# Mutating a minibinder against ribosomal protein bS6

Our target was small ribosomal subunit protein bS6 from a Bacteroidota bacterium.

Target sequence: MPRLDPVNQYEVTQIWPPDLSPEEYKTYLEEFNTFLTQNGAEIVNQEVWGLRRLAYPIAKRESGYYVYTEFRSPASFLGQLRRYLQLRSYVLRELIVKLDKHAVEFNRRRQEKLRNQTPSQV

Starting minibinder sequence: QTLREHYRTSPEFRALMAEVRRSPGFELFKEHTGIDDPANFSEREYKLALFMMSGEPPPLEALRRRYLGDR

Predicted complex (target, then binder):
Amino acid sequence: MPRLDPVNQYEVTQIWPPDLSPEEYKTYLEEFNTFLTQNGAEIVNQEVWGLRRLAYPIAKRESGYYVYTEFRSPASFLGQLRRYLQLRSYVLRELIVKLDKHAVEFNRRRQEKLRNQTPSQV
Amino acid sequence: QTLREHYRTSPEFRALMAEVRRSPGFELFKEHTGIDDPANFSEREYKLALFMMSGEPPPLEALRRRYLGDR
């Protein structure tokens, strides 16, 4: 039987510690991306927002490293994703939100506007 | 219950939203979501706003546990 679960668009925002090495940030992001694609999610957009001051400390840290990912998947994937993130000690906080059609369209236009404004780095 | 209901009924939650608007991350929140008045936030926007003001104040922690989970 073909798969019957509808595919929706979601966003996941993560806060990681501010004091990981550049190689750790790269490796953890690659592992996360591989986890998504190997489990049937399609990455639509990913933005590293980087180091940000926190309004309140998390685990005695006053800054955090923000990673934002939009992806498409069946709703049934979300439990597996939440479990994955909860098992990683370097994920200080995570938030998964389903995007409605207005958010999807707004994000698409924002991404398009940013591409048109950002000069190519060479 | 929904975060809009909390905004309507909880002075503590409204005070937290005011703090979110003054927090370091709020300009990024506005750029990402396109909205800045908590009276008009969707559930997504309330969640992101709470997340952007991350930390562990007691009122936020209680709301995070009820709506966002243990993280």

Every structure and effect you will see here was predicted by computation, and none was measured in an experiment.

## Step 1: E19D/E31Q/F51K

E19D/E31Q/F51K left the binder's predicted hold on the target far looser than at the start. Consider the binder's F51, in helix 4: its ring had rested against target T13, Q14, I15, R93, E94 and L95. Lysine probably suited that strand surface poorly, bringing a positive charge toward hydrophobic side chains and an arginine.

But binder E19 had hydrogen-bonded to target Y56, and binder E31 had grazed target R110. The variant could not be placed reliably, so no single mutation could be blamed. We kept the starting design.

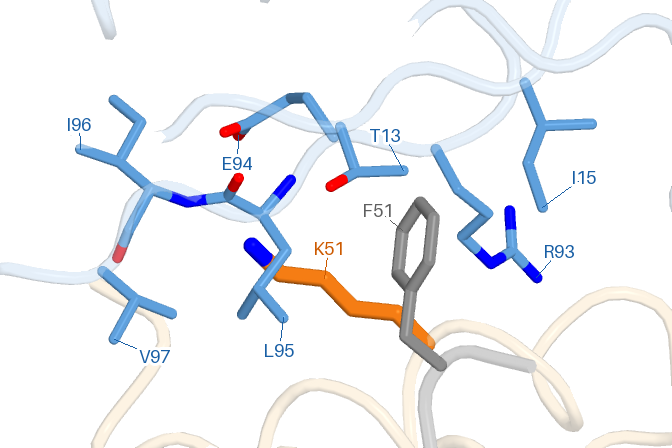
F51K laid onto the earlier pose, with the old side chain in gray, the new one in orange, and target residues including I15, R93 and L95 in blue. Only one of the repeated predictions is pictured each time, with dashes for its possible hydrogen bonds; the description keeps to bonds found in a majority of the models.

## Step 2: R44K/M53Q/R71E

Predicted binding after R44K/M53Q/R71E was far worse than that of the starting design, which we retained. Binder R44, in helix 4, had formed a salt bridge with target E11 while lying against V97, L99 and A103. Binder M53 had touched target Y56, and the binder's terminal R71 had hydrogen-bonded to the target backbone at L85 and V91. Lysine keeps arginine's charge but lacks its reach and broad hydrogen-bonding head. That may have mattered, though no dependable structure emerged to show it.

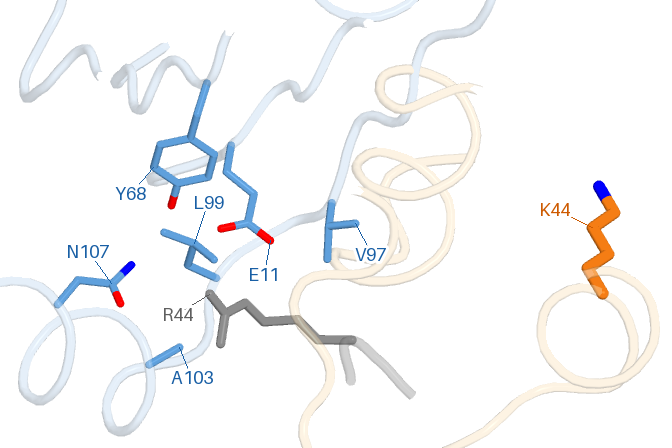
R44K laid onto the earlier pose, near target E11, V97, L99 and A103.

## Step 3: E19S

The E19S variant had a predicted affinity similar to that of the starting design. The short serine in helix 2 gave up the hydrogen bond to target Y56, and binder M53 also lost touch with that ring. Meanwhile, binder S54 gained a backbone hydrogen bond with target A55, which perhaps compensated. We did not carry the mutation forward.

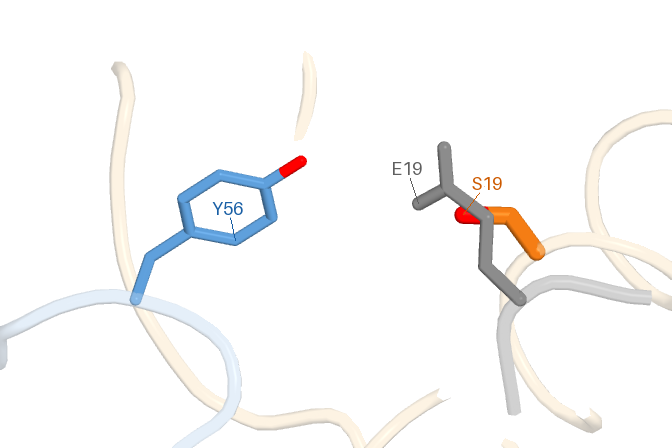
E19S, shown with target Y56.

## Step 4: L28K

The modelled effect of L28K on binding, judged against the starting design, was an improvement. Like the leucine, this helix 3 lysine lay against target W49 and R52, as its long hydrocarbon stem allowed. Elsewhere, binder S54 gained a backbone hydrogen bond with target A55, while binder M53 left target Y56.

Notice that the same exchange had brought no benefit in step 3, and that the lysine sat near the like charge of target R110. The contacts therefore did not readily explain the gain. L28K became the best design so far.

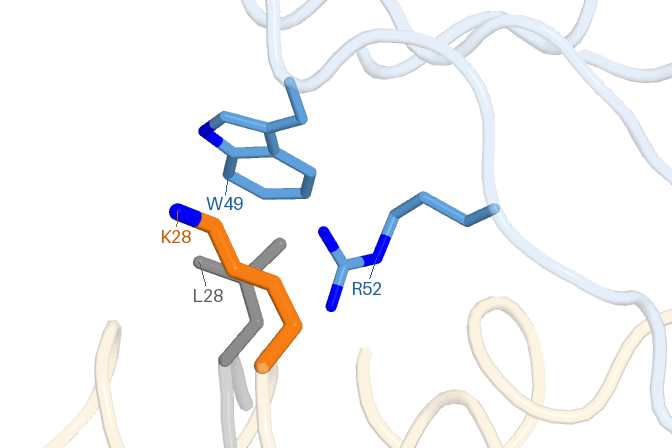
L28K beside target W49 and R52.

## Step 5: R44Q/E56Y/P57A

Bearing R44Q/E56Y/P57A, the binder was predicted to bind much less strongly than the L28K design. Glutamine removed the charge that had paired with target E11. In the binder's loop, E56 had made a salt bridge with target R93, touched I58 and bonded backbone to backbone with target P57. The binder's own P57 had leaned on target Y56. With both regions altered and the new arrangement uncertain, the causes stayed entangled, and we dropped the variant.

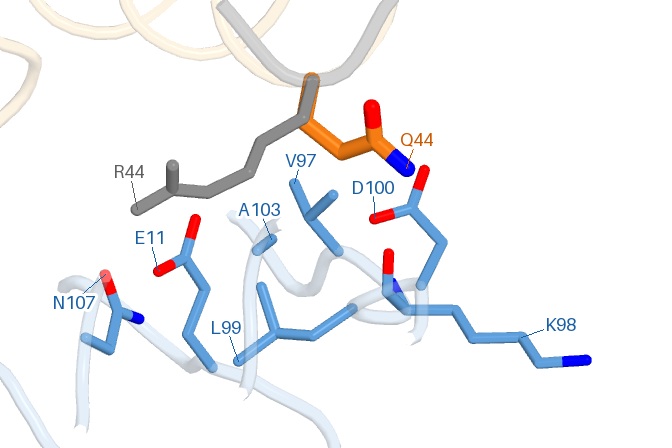
R44Q laid onto the earlier pose, near target E11, V97 and L99.

## Step 6: E31D/S54G/E56G

E31D/S54G/E56G left the predicted hold tighter than that of the L28K design. In helix 3, binder E31 had only brushed target R110, whereas D31 made a salt bridge and a backbone hydrogen bond with it. The loop glycines kept just light contact, giving up backbone bonds to target A55 and P57 and the salt bridge to R93.

Now look at the rest of the binder. M52 gained a backbone hydrogen bond to target Y66, M53 paired its backbone with target A55, and E19 settled against target Y56. Glycine's flexibility may have let the end of helix 4 fit better, but no mutation was isolated. All three joined L28K in the best design so far.

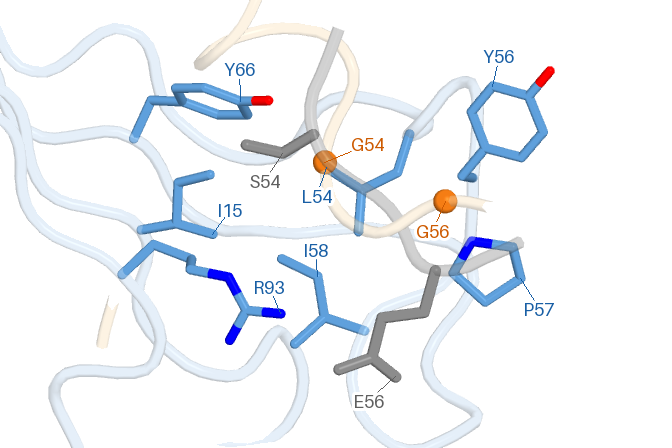
S54G/E56G, with target residues including Y56, P57, I58 and R93.

## Step 7: E19Q/D31G/L48Y

The E19Q/D31G/L48Y variant had a far lower computed affinity than the step 6 design and was set aside. In helix 4, binder L48 had scarcely reached target T13 and L95. The tyrosine hydrogen-bonded to target E11 and T13 and pressed against L95 and V97. However, binder G31 lost the bonds to target R110, and binder Q19 traded target Y56 for A55. Those losses, or the cost of fitting the tyrosine, could have outweighed the new contacts.

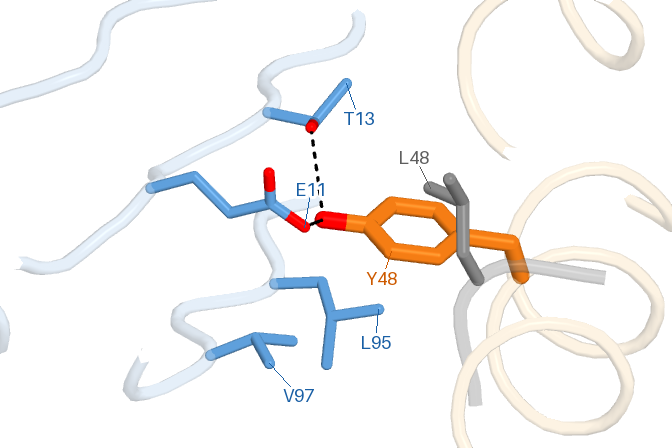
L48Y among target E11, T13, L95 and V97.

## Step 8: F51L

The predicted effect of F51L, judged against the best design so far, was a large reduction in binding. Here we had a clean test of the ring that covered target T13 to I15 and R93 to L95. Leucine was still hydrophobic, yet the binder found no convincing position. This suggested that the patch needed the broad, flat face of phenylalanine, which we kept.

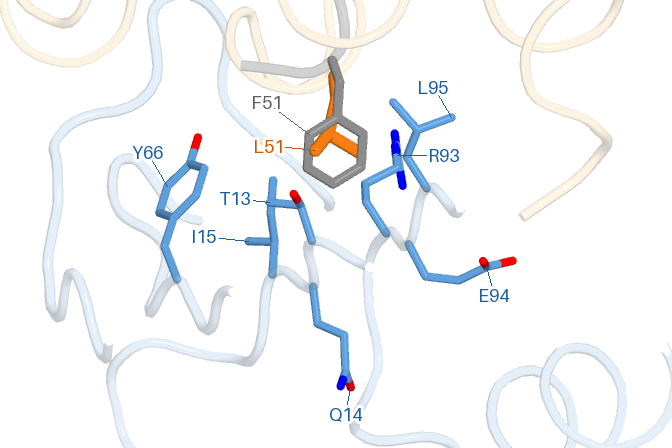
F51L, with target residues including T13, I15, R93 and L95.

## Step 9: R71Q

Bearing R71Q, the binder was expected to bind about as strongly as the best design so far. In that design, the terminal arginine hydrogen-bonded to the backbone of target Q86 and formed a salt bridge with target E94. Glutamine made no lasting contact. Bonds from a mobile chain end often add little, which was plausibly the case here. R71 stayed.

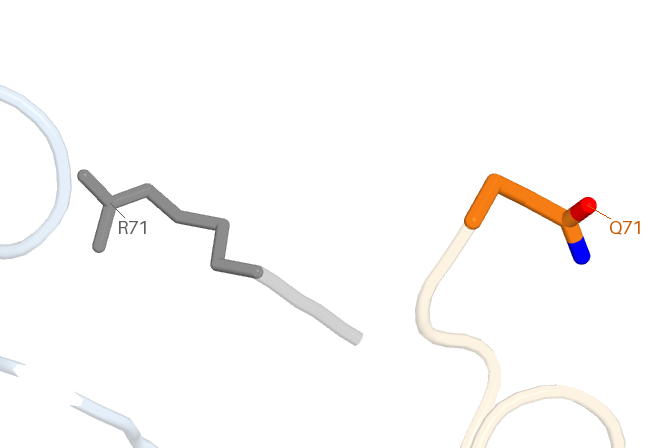
R71Q, with the old binder laid onto the new pose and no target residue close enough to draw.

## Step 10: E19D/R44Q/R71Y

E19D/R44Q/R71Y left the modelled hold far looser than that of the best design so far, and we discarded it. The shorter binder D19 no longer reached target Y56. Binder Q44 still touched target V97 but lost L99, A103 and the salt bridge to E11. At the tail, binder Y71 engaged target R93 in place of Q86 and E94. Since positions 19 and 71 had each tolerated a mutation, R44Q was a reasonable suspect, though an unproven one.

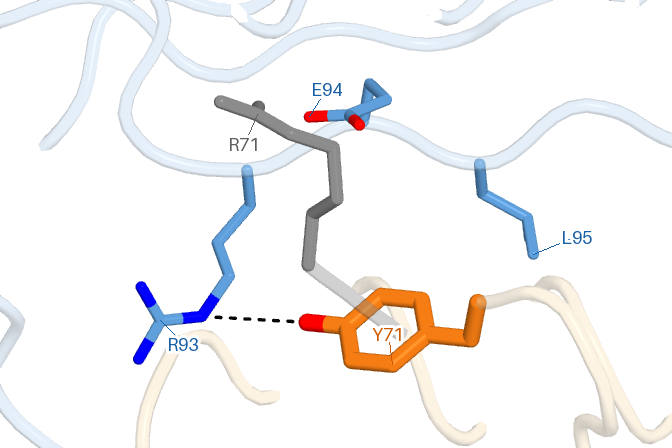
R71Y near target R93, E94 and L95, with the old binder laid onto the new pose.

## Step 11: E19I/K28Q/T33E

Computed binding after E19I/K28Q/T33E was far worse than that of the best design so far. In that design, binder K28 had a salt bridge with target E47, which neutral glutamine could not supply. Isoleucine could not reproduce binder E19's side-chain hydrogen bonding, and T33E put a charge where the binder had skimmed the hydrophobic target F106. Any of these might have hurt, but the complex was too uncertain to tell. None was kept.

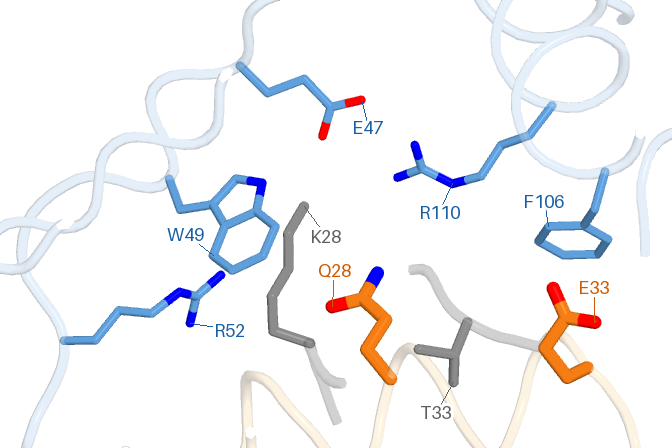
K28Q/T33E laid onto the earlier pose, with target E47, W49, R52, F106 and R110.

## Step 12: M52L

The M52L variant had a much lower predicted affinity than the best design so far. At this helix 4 position, leucine preserved the backbone hydrogen bond to target Y66 and rested against that residue, but lost methionine's contact with target W49. Binder H32 also gained contact with target R110. The likely lesson was one of reach: a long, flexible methionine could meet the tryptophan where a branched leucine could not. We retained M52.

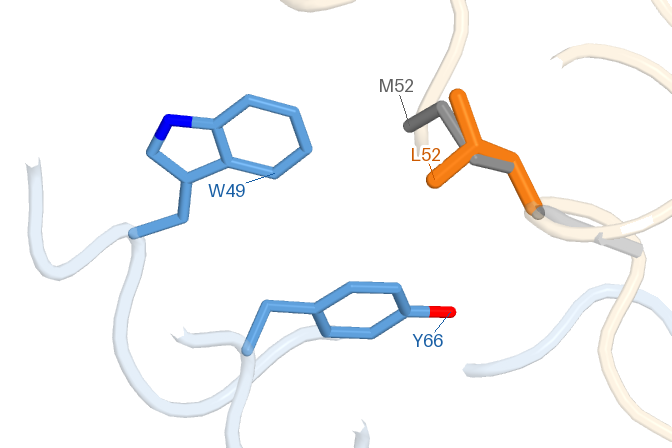
M52L, shown with target W49 and Y66.

## Step 13: R44E/P57G/L68F

Judged against the best design so far, the computed effect of R44E/P57G/L68F was a steep reduction in binding. R44E reversed the charge facing target E11, presumably turning attraction into repulsion. P57G removed the ring that had met target Y56, and L68F enlarged a helix 5 residue already touching target L95. Without a trustworthy pose we could not divide the blame, and the variant went no further.

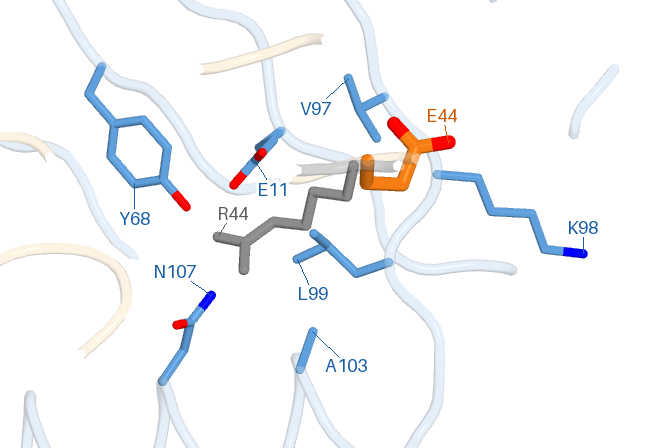
R44E laid onto the earlier pose, near target E11, V97 and L99.

## Step 14: E19I

Bearing E19I alone, the binder was predicted to bind far less strongly than the best design so far, and its placement became unclear. Binder E19 had both touched and hydrogen-bonded to target Y56. But remember that serine had surrendered that bond with little consequence in the starting design. Perhaps a branched, hydrophobic side chain disturbed helix 2, or perhaps the contact mattered more after step 6. We kept E19.

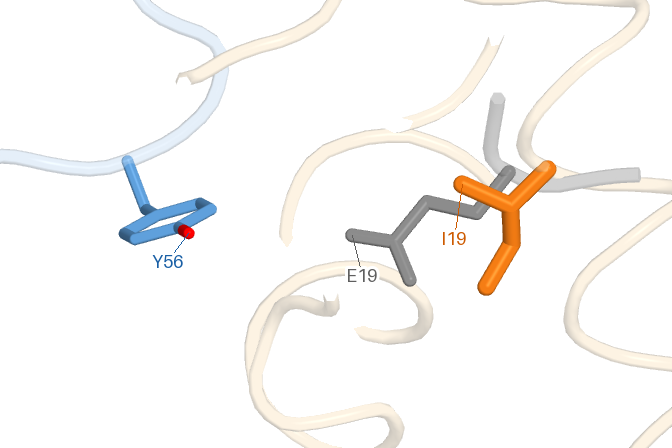
E19I, shown with target Y56.

## Step 15: D31E/H32F/M52R

D31E/H32F/M52R left the predicted hold much looser than that of the best design so far, with no well-defined complex. D31E restored the glutamate that had once barely reached target R110. Binder H32, in helix 3, had nestled against target W49 and Y68 and hydrogen-bonded to the latter, which a phenylalanine ring could not do. M52R brought a charge to a hydrophobic contact with target W49. Each was a plausible cost, and we adopted none.

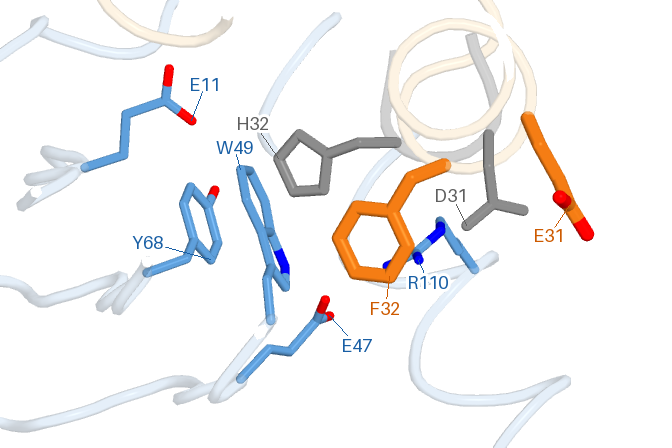
D31E/H32F laid onto the earlier pose, with target residues including W49, Y68 and R110.

## Step 16: H32Y/K47L/L48Y

Modelled binding after H32Y/K47L/L48Y was far worse than that of the best design so far, which stood. H32Y put a larger ring where histidine had fitted against target W49 and Y68. Binder K47 and L48 had made only glancing contact with target L95. Two added tyrosines may have crowded the interface, although no reliable structure was available to confirm it.

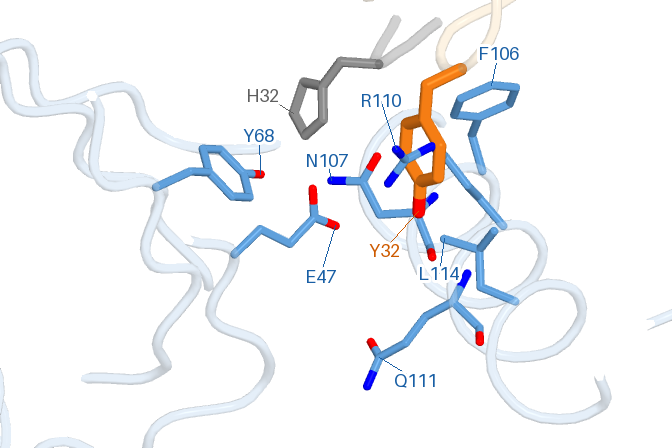
H32Y laid onto the earlier pose, near target Y68, F106 and R110.

## Step 17: L48Y

The variant with only L48Y had a far lower predicted affinity than the best design so far. As in step 7, the tyrosine hydrogen-bonded to target E11 and T13 and lay against L95. Yet binder R44 lost its close packing against target E11, as did binder R71 against target E94. The bulky ring may have intruded on R44's site, or its new bonds may not have repaid the cost of burying polar groups. We kept L48.

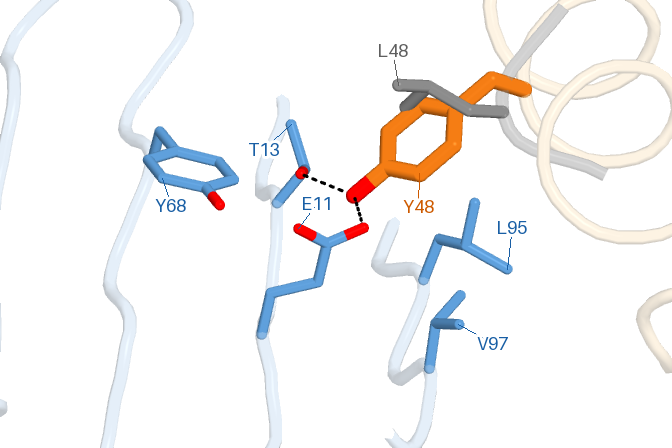
L48Y among target E11, T13, Y68, L95 and V97.

## Step 18: F51Y

The predicted effect of F51Y, judged against the best design so far, was a large reduction in binding. Only a hydroxyl had been added, yet the binder no longer took up a clear position. Presumably the site around target I15 and L95 offered that group too little room or no suitable partner. F51 stayed.

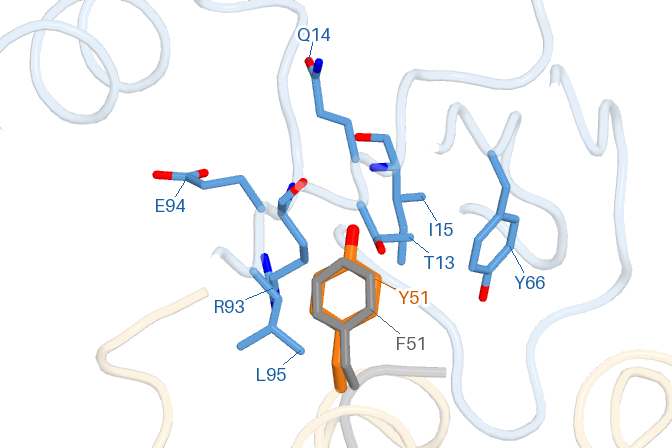
F51Y laid onto the earlier pose, with target residues including T13, I15, Y66 and L95.

## The design with L28K/E31D/S54G/E56G

The overall best was the step 6 design, which had a confidently modelled interface and was predicted to bind far better than the start.

Final sequence: QTLREHYRTSPEFRALMAEVRRSPGFEKFKDHTGIDDPANFSEREYKLALFMMGGGPPPLEALRRRYLGDR

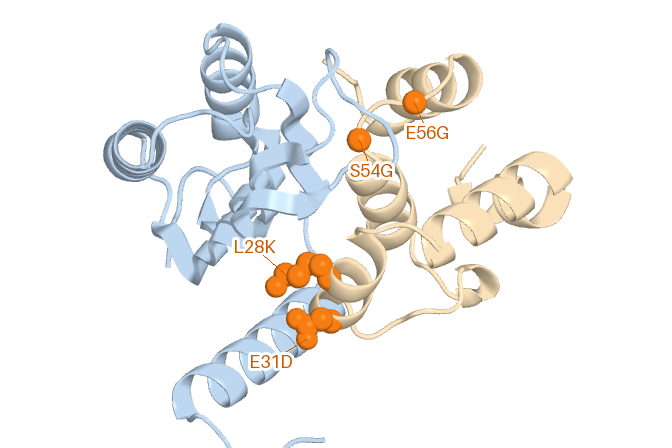
The whole final complex, with the target in pale blue, the binder in pale orange and the side chains that differ from the start as orange spheres.

## What this target wanted from a binder

So what should you take away? In binder helix 4, the predictions favored phenylalanine at 51 over the target's strands, methionine at 52 reaching target W49, and leucine over tyrosine at 48. They also favored arginine at 44 opposite target E11, although that position was never mutated alone.

In helix 3, they favored lysine at 28 beside target E47 and W49. On the weaker evidence of combined mutations, they favored aspartate at 31 for target R110, histidine at 32 for target Y68, and loop glycines at 54 and 56, with the neighboring backbone bonding to target A55 and Y56. The binder's terminal arginine appeared dispensable.

The predictions argued against leucine or tyrosine at binder position 51, leucine at 52 and isoleucine at 19. They also warned against adding bulk just to gain contacts: tyrosine at 48 made new hydrogen bonds, and predicted binding still fell sharply.